# Side-chain requirements of a nanobody against an Aeromicrobium phosphoribosyltransferase domain

A site built largely from loops rich in proline, alanine and valine poses a chemical problem: it offers broad nonpolar surface but few polar side chains by which to be recognised. Such a site was examined on a phosphoribosyltransferase domain-containing protein from Aeromicrobium. However plausible, the structures and binding effects reported here were computed, not measured.

Target sequence: MRVGWGAALADLVIGADCPGCGRVTLGLCPTCRRMLRPRPAVVPLEPDDLTVIASAAYSGTAERVVRRWKDLGHAQTARWAAHALAASVAFHGVQDPLLIPVPATRRSRRRRGGWLVSELATGATSVLAGIGVRAEVAPLVRLVRQPADQRRLGVVERARNTRGAFVTRSAPRGREVLVVDDVVTTGSTVRAVAAALERAGTSVTGAAVVVATPPPRPGPLPLVDEPADG

Starting nanobody: QVQLQESGGGLVQAGGSLRLSCTTSGFKFRLYDLSWFRQAPGEEREFVGAISSGGGSTDYADSVKGRFTISRDNAKNTFYLQMNSLKTEDTAVYYCARSVELFGSLYYDVWGQGTQVTVSS

The predicted pose of the binder on its target:
Amino acid sequence: MRVGWGAALADLVIGADCPGCGRVTLGLCPTCRRMLRPRPAVVPLEPDDLTVIASAAYSGTAERVVRRWKDLGHAQTARWAAHALAASVAFHGVQDPLLIPVPATRRSRRRRGGWLVSELATGATSVLAGIGVRAEVAPLVRLVRQPADQRRLGVVERARNTRGAFVTRSAPRGREVLVVDDVVTTGSTVRAVAAALERAGTSVTGAAVVVATPPPRPGPLPLVDEPADG
Amino acid sequence: QVQLQESGGGLVQAGGSLRLSCTTSGFKFRLYDLSWFRQAPGEEREFVGAISSGGGSTDYADSVKGRFTISRDNAKNTFYLQMNSLKTEDTAVYYCARSVELFGSLYYDVWGQGTQVTVSS
Repeated sequence: MRVGWGAALADLVIGADCPGCGRVTLGLCPTCRRMLRPRPAVVPLEPDDLTVIASAAYSGTAERVVRRWKDLGHAQTARWAAHALAASVAFHGVQDPLLIPVPATRRSRRRRGGWLVSELATGATSVLAGIGVRAEVAPLVRLVRQPADQRRLGVVERARNTRGAFVTRSAPRGREVLVVDDVVTTGSTVRAVAAALERAGTSVTGAAVVVATPPPRPGPLPLVDEPADG
Repeated sequence: QVQLQESGGGLVQAGGSLRLSCTTSGFKFRLYDLSWFRQAPGEEREFVGAISSGGGSTDYADSVKGRFTISRDNAKNTFYLQMNSLKTEDTAVYYCARSVELFGSLYYDVWGQGTQVTVSS
């Protein structure tokens, strides 16, 4: 990569600043790259009926990088997201996983020029192949009703509408199935996709995502501030 | 439904040994860290030790280091605390807890009911 007089033209060249911290550089600077190293772990969500693995917090530096990736599609942020998703998938410890991307709305696909989560999953399969994990993307789940129309529905209708929003075909038998997405907050979306697969006769092993919003701490445990060494 | 069940507690003489078990169900055992805590009457729960989800890392409170050993058996979904060279100060109710370290924060979200260990002089 070349940085010439283009430092004065940084606004004209996408990726002229670090998407993590804003420092003038081409792509992620070394500091942000180290801070963003994927650290896959179980996300303790309620209800605890689906194992969800995330590789980074949806906060601070990772949040900025994810937002830039979702809005602009920079190659370096896409590469990071693919590595983070791959780490989350690998943490499940399954061989030959089938990755089921959460479907995008038609509006979202037009705005971004594609199905962002499906592209992310494809990138993750390339990373996983490098460590001997044979993953395959299977876009088996489709969105039947767009969530944007839900703003005019009541609370009960919104909940019912979300539950029935996904339809699917059966997965090939004998494959471990993982639902994949970019961000998890409450887990309701990954759970709804998993439920649709289960209704279609497909057992779901879990979900893997790039980032999670840090969940609230359960119960009054004075030990939640234990040293973070390890 | 996620469950942890301790067993193996009892009365033992000082200098003796005891092995506690924590049998688990309802979750993917191998993905979680597991911890032992203890609570003496009138005191707060005290960290005893932990073992990582991969089994490669253990951590112990200074008061038990060298005397207690934590292990896990993923095939049996069971987690163990081997207690050697027991002292009267080790008398407490012992709890196992499911835990995960996520983004530098520890989460202890499911607890067992506890098993009594009494060390007599």

Numbering runs sequentially along each chain, not by an antibody scheme, and residues belong to the nanobody unless assigned to the target.

Initially, CDR3 supplied most of the interface. Val100 lay against target Pro44, Leu102 and Phe103 met nonpolar patches, Tyr107 rested along a proline-rich loop, and Arg98 formed a salt bridge with target Asp48. CDR1 reached target Val42, Phe91 and His92. Each round modified the incumbent, the best design so far, and was judged against it.

## 1. Glu101→Tyr

Following Glu101→Tyr, the complex was predicted to be more stable. Both side chains at this CDR3 position only grazed target Ala41, so the contacts did not explain the gain, although removing a negative charge may have helped. The variant became the incumbent.

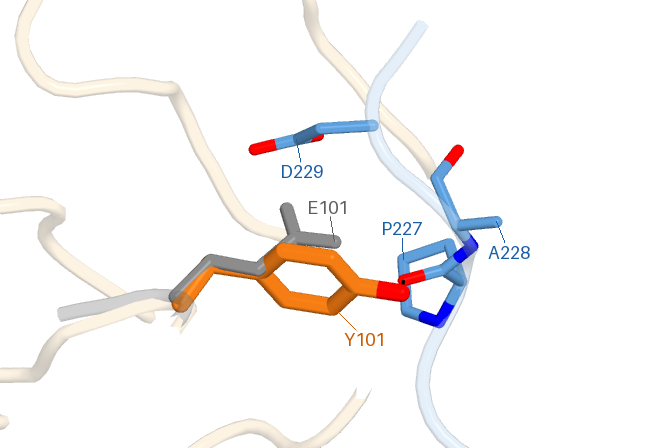
Glu101→Tyr, with the old side chain in gray, the new one in orange, and target Pro227, Ala228 and Asp229 in blue. The close-ups each come from a single predicted structure, whose polar contacts are dashed; a bond that most other predictions lack is treated as absent in the text.

## 2. Leu102→Met + Tyr107→Phe

By the model's reckoning, Leu102→Met + Tyr107→Phe gave a weaker binder than the incumbent. Residue 102 moved from target Pro215 to target Ala41 and Val43. Tyr107 had hydrogen-bonded to the backbone of target Pro215 and lain against target Pro215, Arg217 and Pro218, whereas phenylalanine merely brushed the first. The missing hydroxyl was a plausible cause, though not an isolated one. Neither replacement was kept.

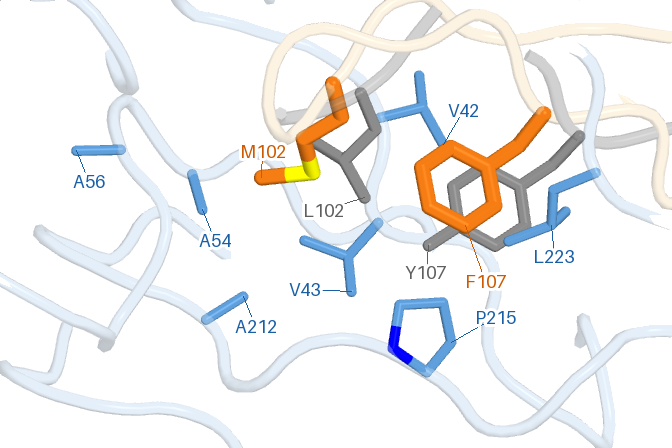
Leu102→Met + Tyr107→Phe among target residues including Val42, Val43 and Pro215.

## 3. Asp59→Ser + Tyr108→Phe

As far as predicted binding went, Asp59→Ser + Tyr108→Phe was roughly neutral. Position 59 in CDR2 had no lasting contact in either form, while position 108 in CDR3 traded a marginal contact with target Pro218 for others with target Gly219 and Leu221. The pose shifted and Leu31 left target Val42, at no evident net cost. The incumbent stood.

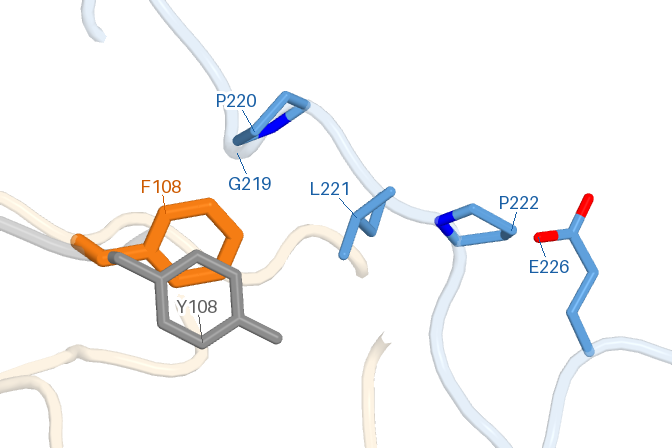
Tyr108→Phe with target Gly219 to Pro222 and Glu226.

## 4. Leu106→Glu

Leu106→Glu was predicted to leave the nanobody less able to bind. This CDR3 leucine had only skimmed target Arg217, and glutamate formed no steady contact, with that arginine or elsewhere. An unpaired carboxylate near target Glu226 may have been unfavorable. Leucine was retained.

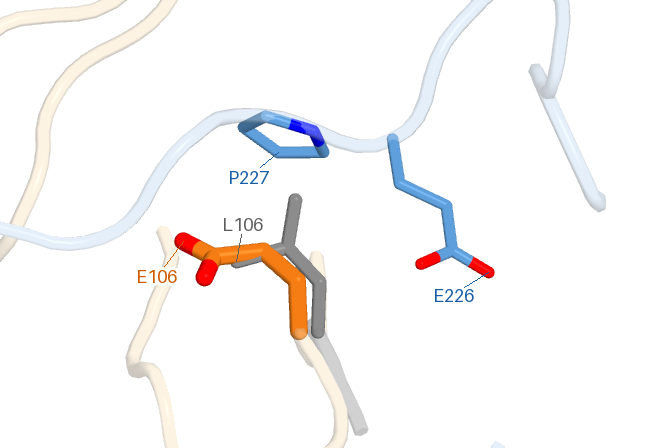
Leu106→Glu with target Glu226 and Pro227.

## 5. Leu106→Ile + Tyr107→Gln

Modelled engagement of the target by the Leu106→Ile + Tyr107→Gln variant waned. Glutamine lost the tyrosine's hydrogen bond and packing and scarcely reached target Pro44, while isoleucine grazed target Leu221. In the shifted pose, Phe103 gained target Thr213 and Pro215, but Val100 lost target Val42 and Leu102 lost target Pro215. A flexible amide probably substituted poorly for a ring against prolines, although isoleucine may have contributed. The pair was discarded.

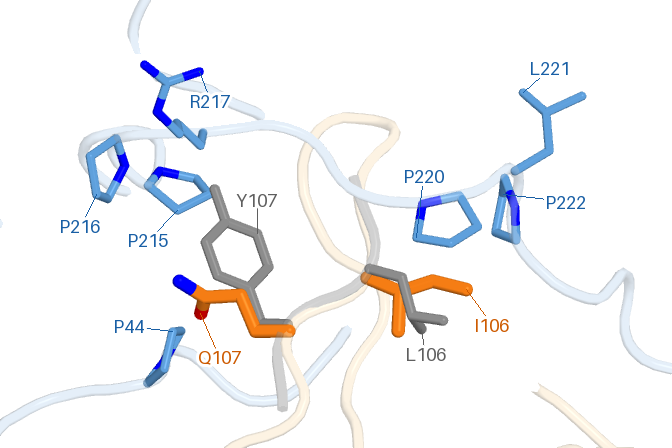
Leu106→Ile + Tyr107→Gln with target residues including Pro44, Pro215, Arg217 and Leu221.

## 6. Ser53→Ala

For Ser53→Ala, computed binding was far weaker than that of the incumbent. This CDR2 serine had made only glancing contact with target Phe91, yet the variant could not be placed reliably on the target. The contacts did not account for so large an effect; the hydroxyl may have supported the loop's shape. Serine stayed.

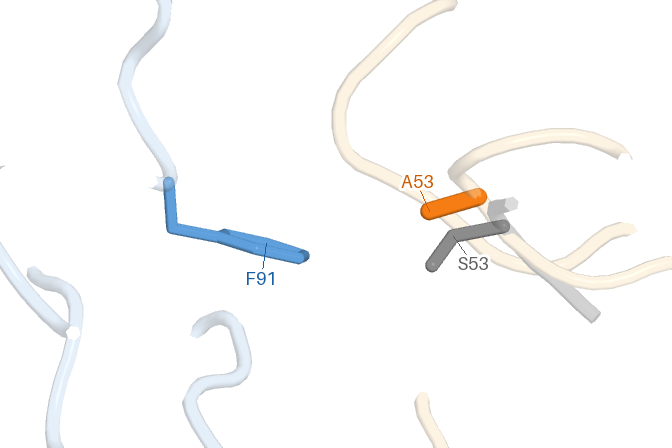
Ser53→Ala beside target Phe91.

## 7. Arg30→Gly + Tyr107→Gly

Following Arg30→Gly + Tyr107→Gly, the predicted complex was far less stable, and no dependable binding arrangement emerged. Arg30 in CDR1 had hydrogen-bonded to the backbone of target Phe91 and His92, while Tyr107 had held the proline-rich loop. Glycine removed both side chains and may also have loosened both nanobody loops. The two effects could not be separated, and the incumbent remained.

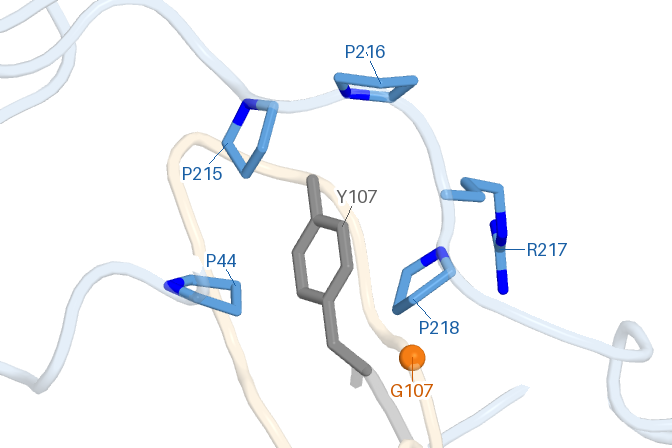
Tyr107→Gly, laid onto the earlier design's pose, with target Pro44 and Pro215 to Pro218.

## 8. Ser105→Phe

The model rated the Ser105→Phe variant about as good a binder as the incumbent. Where this CDR3 serine had lacked a stable partner, phenylalanine lay against target Arg217. Phe103 also gained target Pro215 and Tyr108 gained target Leu221, while Leu31 lost target Val42. The added packing brought no clear advantage, and the replacement was not carried forward.

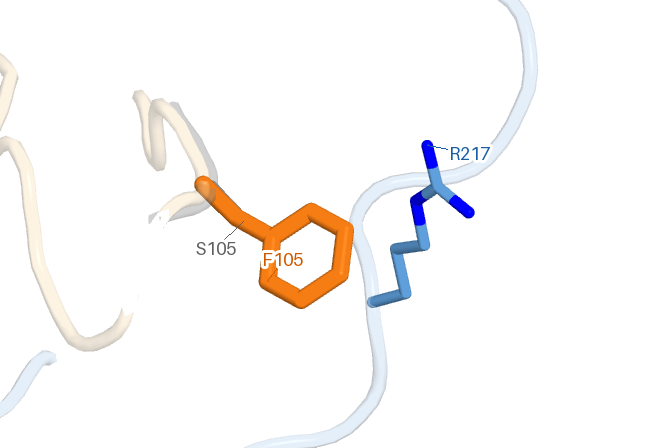
Ser105→Phe beside target Arg217.

## 9. Ser52→Tyr + Leu106→Glu

For predicted binding, Ser52→Tyr + Leu106→Glu was detrimental. Position 52 in CDR2 held no persistent contact before or after, and Glu106 only brushed target Pro218. The pose moved, and Lys28 in CDR1 lost its hydrogen bond to the backbone of target Thr205. Since Leu106→Glu had been unfavorable alone, it may have sufficed here, leaving the tyrosine's effect unknown. Neither was adopted.

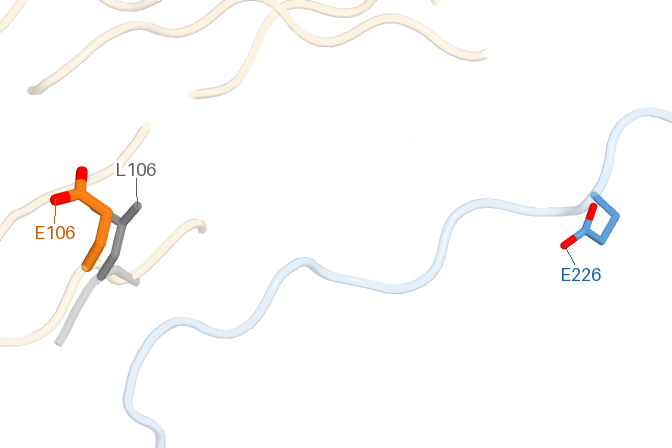
Leu106→Glu with target Glu226.

## 10. Lys28→Asn + Tyr108→Asn

Lys28→Asn + Tyr108→Asn was expected to leave the nanobody about as able to bind as before. Neither asparagine engaged the target steadily, so the hydrogen bond to target Thr205 and the slight contact with target Pro218 disappeared. Leu102 gained target Pro44, while Leu31 lost target Val42. Both original side chains therefore seemed dispensable, unless compensation masked their loss. The incumbent was unchanged.

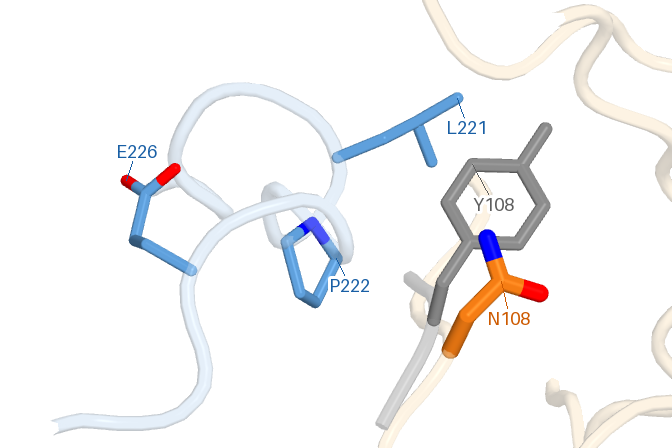
Tyr108→Asn with target Leu221, Pro222 and Glu226.

## 11. Leu102→Ile

Computed engagement of the target by the Leu102→Ile variant persisted essentially unchanged. Isoleucine settled against target Ala41 and Val43 instead of target Pro215, which Phe103 took up. This nonpolar patch apparently accepted either isomer. Methionine had made the same exchange in round 2, hinting that the loss there arose at position 107. Leucine was kept.

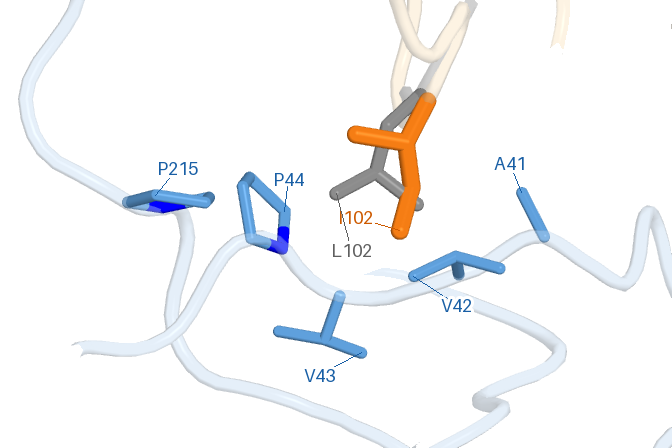
Leu102→Ile with target Ala41 to Pro44 and Pro215.

## 12. Lys28→His + Ser57→Lys

When Lys28→His + Ser57→Lys was assessed, its predicted binding was far weaker than the incumbent's, and its position on the target was uncertain. Lys28 had bonded to target Thr205, whereas Ser57 in CDR2 had no regular partner. Because round 10 had tolerated losing that bond, the fault more likely lay with an incoming side chain, though the contacts could not show which. Both were rejected.

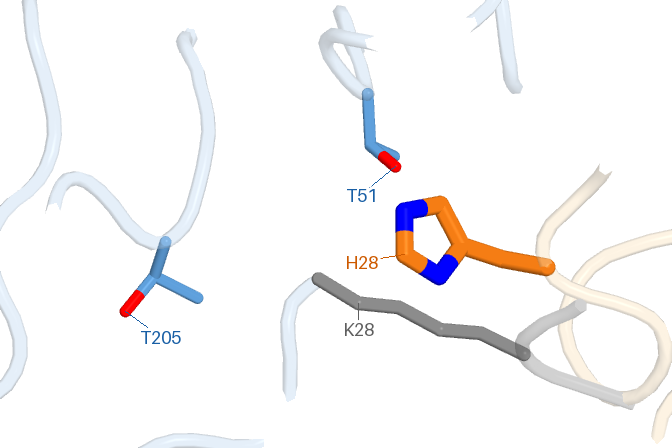
Lys28→His with target Thr51 and Thr205.

## 13. Tyr107→Glu

Following Tyr107→Glu, the modelled complex was far less stable and had no well-defined geometry. This replacement isolated position 107, removing the ring that lay on target Pro215, Arg217 and Pro218 together with its hydroxyl. A carboxylate presumably suited the proline surface poorly, despite the neighboring arginine, and could not donate a hydrogen bond to the target backbone. Tyrosine was retained.

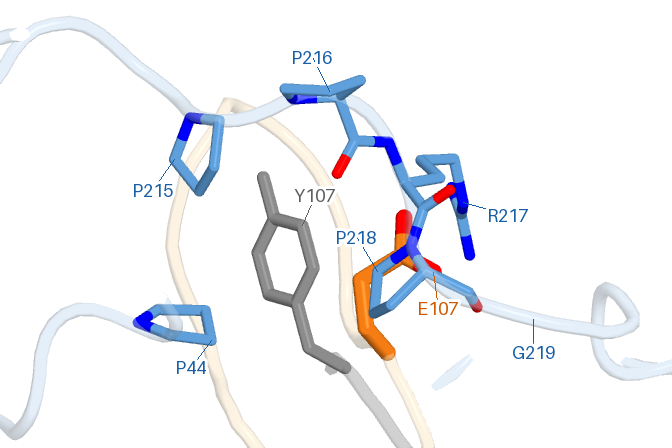
Tyr107→Glu, laid onto the earlier design's pose, with target Pro44 and Pro215 to Gly219.

## 14. Ser57→Asn + Val100→Thr

By the model's reckoning, Ser57→Asn + Val100→Thr produced a far stronger binder. Threonine preserved valine's packing against target Val42 and Pro44 and added a hydrogen bond to the backbone of target Val42. Position 57 remained without a steady contact, the pose shifted, and Leu31 lost target Val42.

Threonine resembles valine in shape but carries a hydroxyl in place of a methyl group, which suits a nonpolar loop with an accessible backbone. This was the likeliest source of the gain, although neither replacement was tested alone. Both passed into the new incumbent.

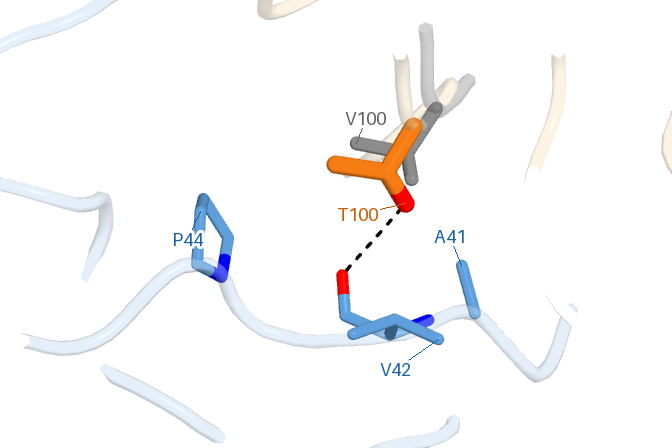
Val100→Thr with target Ala41, Val42 and Pro44.

## 15. Arg30→Lys + Thr100→Ser

As far as predicted binding went, Arg30→Lys + Thr100→Ser was detrimental. Lysine conserved the charge but lost arginine's hydrogen bond to the backbone of target His92. Serine kept the bond to target Val42 but, lacking threonine's methyl group, no longer packed against target Val42 and Pro44. Either loss could have mattered, and the incumbent stood.

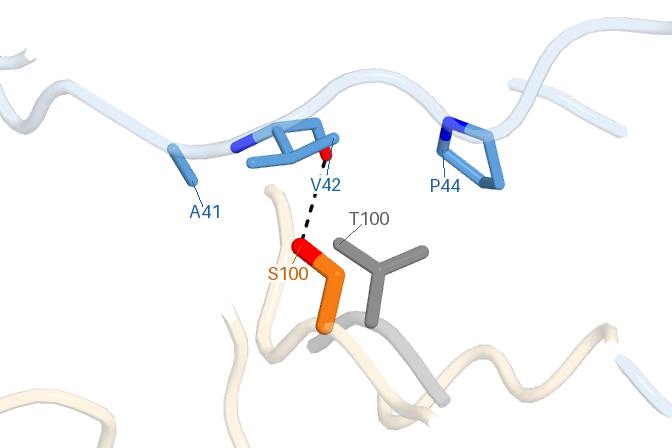
Thr100→Ser with target Ala41, Val42 and Pro44.

## The resulting design and the preferences of the site

The best design carried Ser57→Asn + Val100→Thr + Glu101→Tyr. It was predicted to bind far better than the starting nanobody, with moderate confidence in its interface.

Final nanobody: QVQLQESGGGLVQAGGSLRLSCTTSGFKFRLYDLSWFRQAPGEEREFVGAISSGGGNTDYADSVKGRFTISRDNAKNTFYLQMNSLKTEDTAVYYCARSTYLFGSLYYDVWGQGTQVTVSS

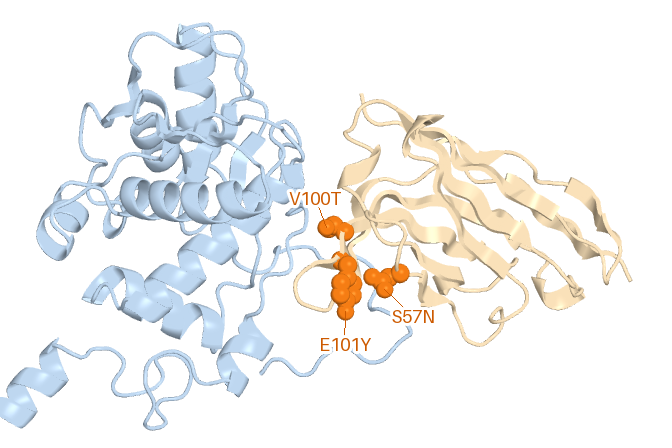
The final complex, with the target in pale blue, the nanobody in pale orange, and the side chains of Asn57, Thr100 and Tyr101 as orange spheres.

The predictions favored side chains that combined nonpolar packing with hydrogen bonding to the target's backbone: tyrosine at 107 for the proline-rich loop and, probably, threonine at 100 for target Val42 and Pro44. Between them, position 102 accepted leucine or isoleucine, and position 101 preferred tyrosine to glutamate. Phe103, against target Ala56, Ala57, Ala212 and Pro214, and Arg98, paired with target Asp48, also carried the interface but were never varied.

Outside CDR3, the predictions favored keeping Ser53 and, less certainly, Arg30. Replacements at 59, 105 and 108 offered little. The changes to avoid were glutamate at 106 or 107, alanine at 53, and histidine at 28 combined with lysine at 57; every variant that gave up Tyr107 was also predicted to bind more weakly.